Nanobody variants against a two-component response regulator

The target is a two-component response regulator, or possibly one domain of it. The site considered here spans a helix bearing both acidic and hydrophobic side chains, a nearby strand, and a loop that leads into another helix.

Target sequence: MKILIVDDESLIRELILQIIDELEDMDIETIEACDGVEGLELIKKEKPDIVLLDIMMPKMSGFEICRILQKEPPSWDMKVVMLTAKGQEIDKQTAKELGVKWYITKPFKIDDIIKLLKELTEVH

Starting nanobody (VHH) sequence: EVQLVESGGGLVQAGGSLRLFCAASGFTSSIILLAWLRQAPGKRREWVAYITRRGKIKYADSVRDRFTISRDNAKNTVSLQMNSLKPEDTAIYFCAALTLEKREIQGPWDIHDHWGQGTQVTVSS

Backbone model:
């Protein structure tokens, strides 16, 4: 299983990586991107099974990436989880319109992140 | 509970070197990341370097190639070797830890849940 983390905050990426590492019974490869342009490039190149995608990033937003993916959908079953910057209903409704089924809202709860990652990794 | 104690600060001339130490005690098995941060007078606290339980190391651009972070797992210590020091490196240096304790994270500044008291580094011209 391959998970791509797209977030411009290096410490947030590291938190997520360590949570994934604590799921020790899983064979999980992880990839990082620090902005939206790199994130989109790695989606196409590495074909991840799961993308954890921040909305507010330099160069290209998470919304822009989702719009591109709607227009040219991946040929594989890719799950996108939005990391919402503000947790507002408008952001969640826009993500739903773009076909995003999962999201994590700020403020982050460690338990919510663990629960979601277990759900997404155990389904596979 | 995790406790962090920094040491090794002091006064040094520009171009000189110092080595900082951070000793971790208590329930240290919960620590997934140890970081060095610093705060200069009148400035915001800024990230310097970190090392993860998995051994991943990252440096801030301002200290890359001058500072080296390392870990001694047998002694539960993390050190920061600081070479080619400049007056702008003058700050209080803090050791901080990230754990997987169940809690709410308000933002990237709130990721570290344990902090030491800090150790002063002063670089004279």

All structures and changes in binding described here come from computation, not from measurement. Residues are numbered sequentially along each chain, without an antibody numbering scheme. Each design is a mutation of the reference, meaning the best binder so far, and is compared with it.

1. What happens with K102->D in CDR3? The starting nanobody cannot be placed reliably on the target, so K102 has no contacts to describe. Predicted affinity rises sharply, and this design becomes the reference. D102 lies against target K109 and D111 and hydrogen-bonds to the backbone of target I110 and D111. Aspartate suits the exposed backbone NH groups at the start of a helix, which probably outweighs the repulsion from nearby D111.

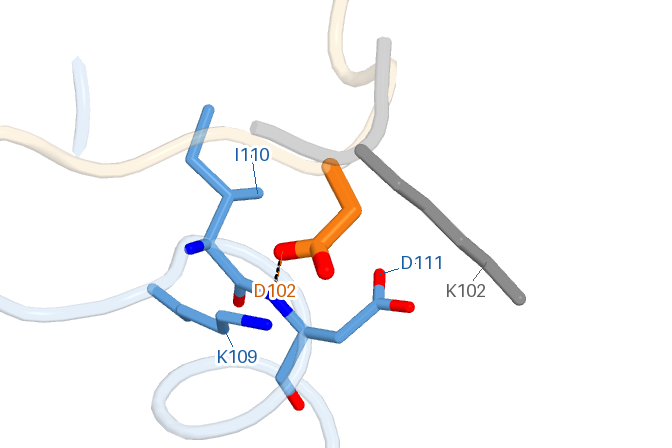
K102->D beside target K109, I110 and D111, with the old side chain in gray, the new one in orange and target residues in blue. Each close-up shows one of several predicted models, with close polar atoms joined by dashes; the description keeps to bonds found in a majority of the models.

2. How does I105->H in CDR3 fare? I105 rests against target L15, F108 and I110, and its backbone hydrogen-bonds to that of F108. The design is predicted to bind far more weakly, so I105 stays. No dependable bound arrangement remains. A polar histidine ring is likely a poor substitute for isoleucine in this hydrophobic patch.

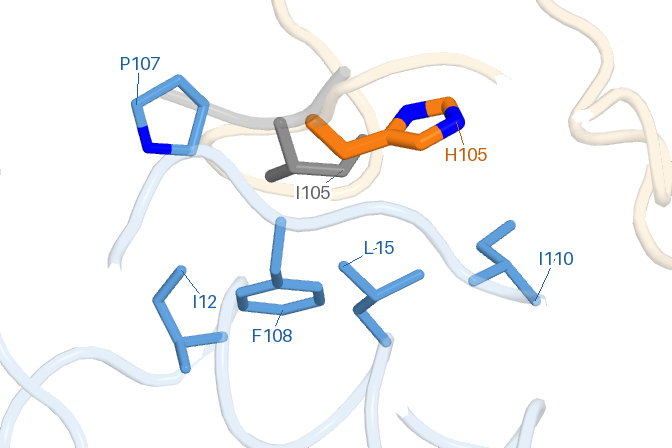
I105->H among target I12, L15, P107, F108 and I110.

3. What does I32->R do in CDR1? In the reference, I32 touches target Q18. Predicted affinity rises, and R32 is carried forward. Arginine keeps the Q18 contact and forms salt bridges with target D21 and E22. Elsewhere, binder L100 gains contact with Q18, while binder R53 loses its salt bridge to E22. A long, positive side chain appears well matched to this acidic stretch of helix.

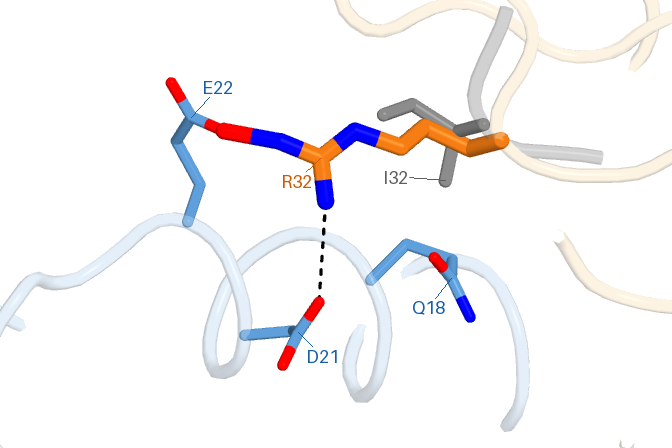
I32->R with target Q18, D21 and E22.

4. What follows from reversing a CDR3 charge with R103->D? R103 leans on target I110, and the two share a backbone hydrogen bond. Predicted affinity falls steeply, and the reference keeps R103. The variant has no reliable placement on the target. Aspartate may lack the length to cover I110, and it adds negative charge to an already acidic run of the binder's loop.

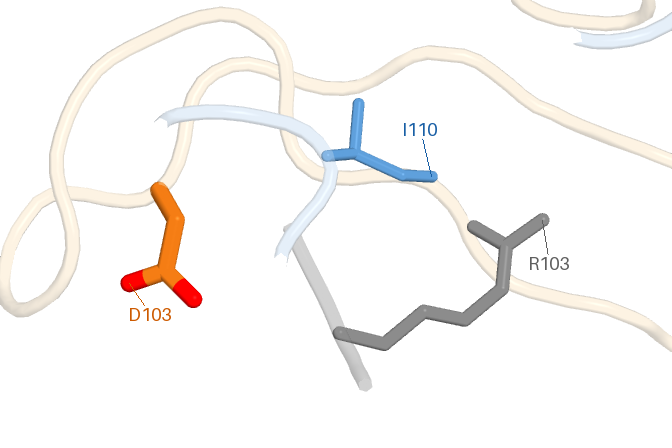
R103->D near target I110, with the variant laid onto the reference's pose.

5. How does the binder respond to K56->M in CDR2? K56 lies against target E14 and forms salt bridges with target E14 and E32. Predicted affinity is essentially unchanged, so K56 stays. Methionine makes no lasting contact with the target, while binder R32 gains a hydrogen bond to target Q18. The lysine's salt bridges may contribute little overall, as is common where water competes for charged groups.

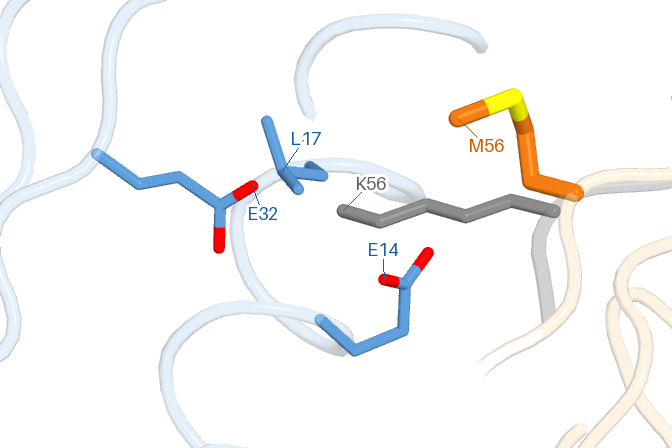
K56->M with target E14, L17 and E32.

6. What is the effect of R103->V? The arginine being replaced contacts target I110 and pairs with its backbone. This design is predicted to bind much more weakly and is set aside. Valine only grazes target F108, K109 and I110. Its binder neighbor D102 loses both its hydrogen bonds to the backbone of target I110 and D111 and its packing against D111. Since neutral valine and acidic aspartate both do badly, added negative charge cannot be the whole explanation. Arginine probably helps hold this part of CDR3 in position.

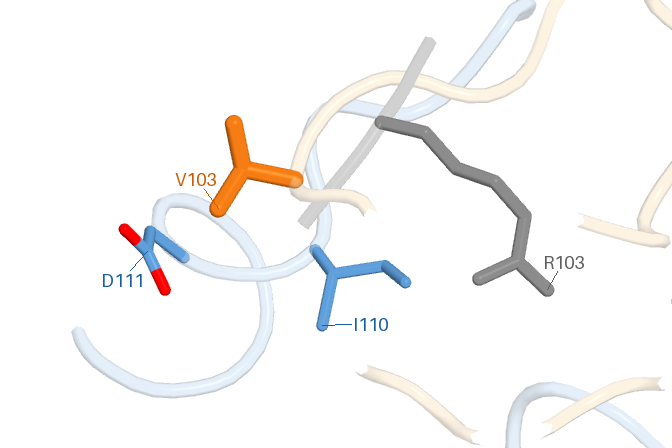
R103->V beside target I110 and D111.

7. Does W109->L in CDR3 make a difference? W109 has no consistent contact with the target. The leucine variant is predicted to bind more tightly and becomes the reference. L109 merely brushes target L11, so direct contacts do not explain the gain. One possibility is that a smaller side chain lets the loop settle more comfortably.

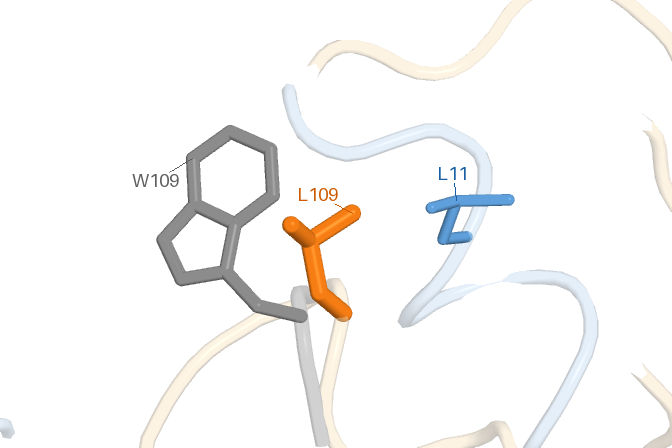
W109->L near target L11.

8. What comes of K56->H? The reference still has lysine here, bridging to target E14 and E32. Predicted affinity stays about level, and the mutation is not kept. Histidine makes a hydrogen bond to E14 in place of the salt bridges. Together with the methionine result, this suggests that the position does not need a full positive charge.

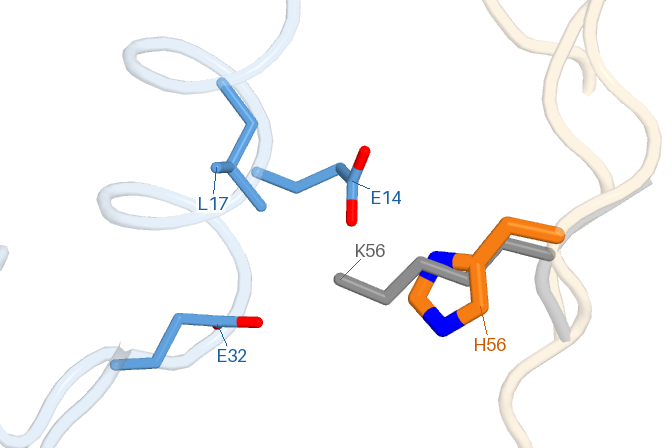
K56->H with target E14, L17 and E32.

9. How does E101->Y in CDR3 affect the binder? E101 makes only glancing contact with target I110. There is no appreciable change in predicted affinity, and E101 remains. Tyrosine touches I110 just as lightly. The position seems too peripheral for either the charge or the aromatic ring to matter much.

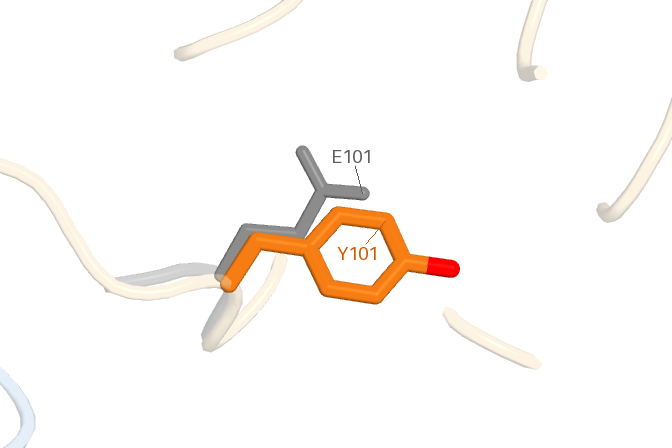
E101->Y, with no target residue close enough to be drawn.

10. What does Q106->Y bring to CDR3? Q106 sits against target P107. The design is predicted to bind about as tightly as the reference, which is retained. Tyrosine also rests on P107. Nearby, binder D102 gains a salt bridge with target K109, while binder E104 loses its contact with that lysine. These shifts may offset each other, or each may be worth little.

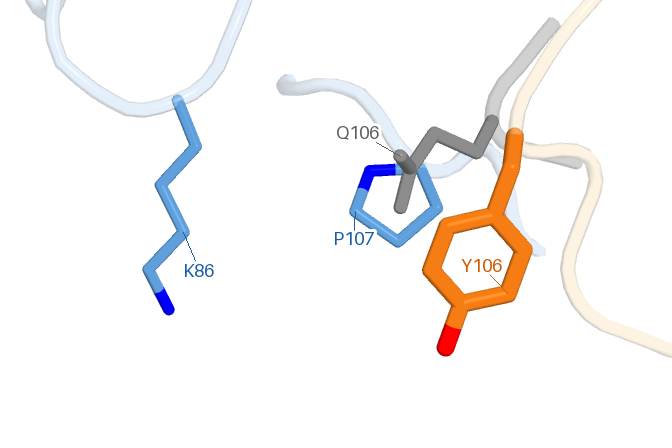
Q106->Y with target K86 and P107.

11. What happens with L33->I in CDR1? L33 contacts target E14. Predicted affinity falls by a wide margin, so leucine stays. The binder shifts on the target, and I33 meets target Q18 and E22. Binder W47 now touches target E14, and binder Y50 leaves target L11 to contact Q18 and hydrogen-bond to target D21. Binder R32 loses its Q18 contact and its D21 salt bridge. Isoleucine branches closer to the backbone than leucine, which may disturb local packing enough to move the whole interface out of register.

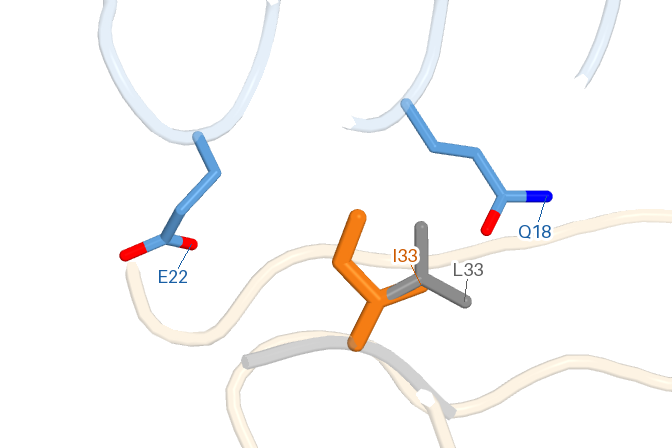
L33->I beside target Q18 and E22, with the old binder laid onto the new pose.

12. How does K56->R compare with the reference? The lysine touches target E14 and pairs with the charges of target E14 and E32. Predicted affinity hardly moves, and K56 is retained. Arginine forms the same salt bridges. With methionine, histidine and arginine all comparable to lysine, this position appears tolerant of quite different chemistry.

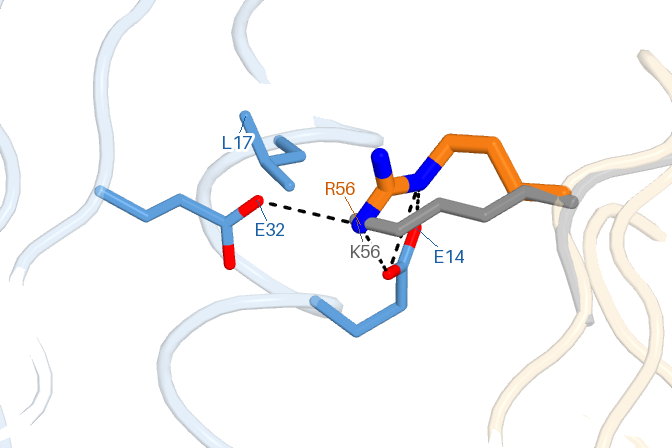
K56->R with target E14, L17 and E32.

13. What results from H112->F in CDR3? H112 lies against target L11. Predicted affinity rises, making this design the new reference. Phenylalanine contacts the same leucine, so the gain involves no new partner. A nonpolar ring probably covers L11 better than histidine does, and it costs less to remove from water.

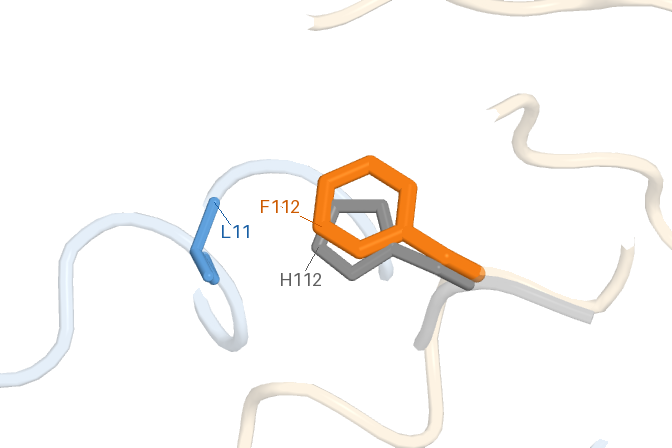
H112->F beside target L11.

14. Does Q106->V alter the picture? The glutamine's partner is target P107. The two designs are about equal in predicted affinity, so Q106 stays. Valine preserves the proline contact, which suggests that glutamine's amide group is not needed for it.

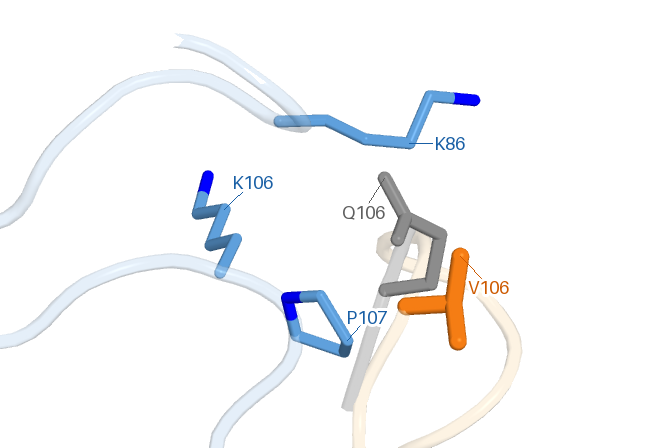
Q106->V with target K86, K106 and P107.

15. What is the effect of I111->V in CDR3? Binder I111 nestles against target L11 and L15. Predicted affinity holds roughly steady, and the reference is unchanged. Valine still reaches both leucines. Isoleucine's extra carbon apparently adds little as long as those hydrophobic contacts remain.

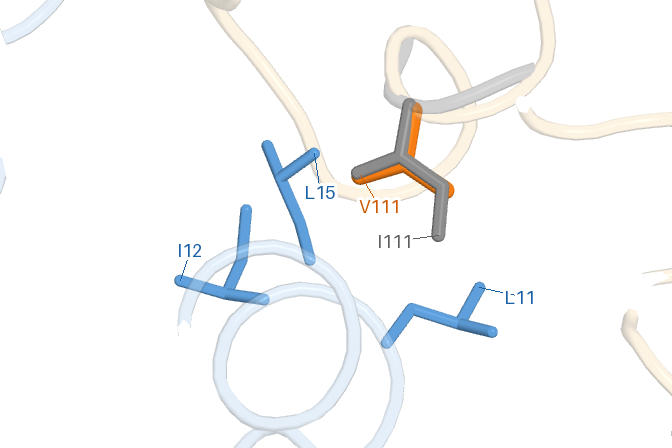
I111->V among target L11, I12 and L15.

16. How does Q106->D fare? Once again the mutation replaces the glutamine that touches target P107. The variant is predicted to bind much like the reference and is not adopted. Aspartate keeps the P107 contact, as tyrosine and valine do. That contact seems to depend more on where the loop runs than on the side chain's size or charge.

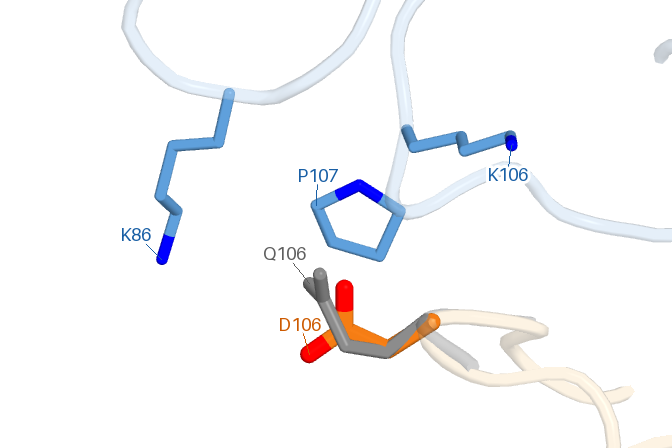
Q106->D with target K86, K106 and P107.

The best design of the series carries I32->R + K102->D + W109->L + H112->F. It is predicted to bind far more tightly than the starting nanobody, and its interface is modelled with confidence.

Final sequence: EVQLVESGGGLVQAGGSLRLFCAASGFTSSIRLLAWLRQAPGKRREWVAYITRRGKIKYADSVRDRFTISRDNAKNTVSLQMNSLKPEDTAIYFCAALTLEDREIQGPLDIFDHWGQGTQVTVSS

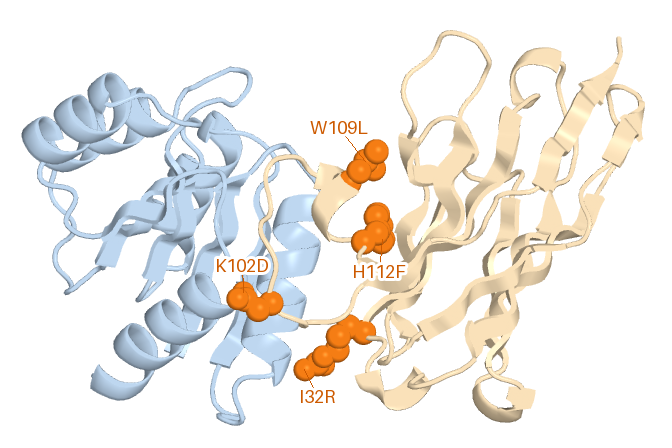
The whole final complex, with the target in pale blue, the binder in pale orange and the side chains that differ from the start as orange spheres.

The predictions favor a binder whose CDR3 runs closely along target residues P107 to D111. Aspartate at binder position 102 accepts hydrogen bonds from the target backbone. Binder R103 and I105 pair their own backbones with target I110 and F108, and I105 also supplies an aliphatic side chain for the patch formed by target L15, F108 and I110.

Along the target's first helix, the predictions favor nonpolar side chains at one end and positive charge at the other. Target L11 is covered by binder W47, Y50, P108, I111 and F112, with phenylalanine preferred to histidine at 112 and valine acceptable at 111. Target D21 and E22 pair with binder R32, and binder R54 also bridges to D21. In between, binder L33 meets target E14, and binder L98 and L100 lie against target Q18. Of these binder residues, W47, Y50, R54, L98, L100 and P108 are never varied, so their importance is untested. Leucine is preferred to tryptophan at binder position 109, despite making little contact.

The changes to avoid, going by the predictions, are histidine at binder position 105, short side chains such as aspartate or valine at 103, and even the seemingly mild exchange of leucine for isoleucine at 33. Binder positions 56, 101 and 106 accept every replacement tried, with no clear gain or loss in predicted affinity.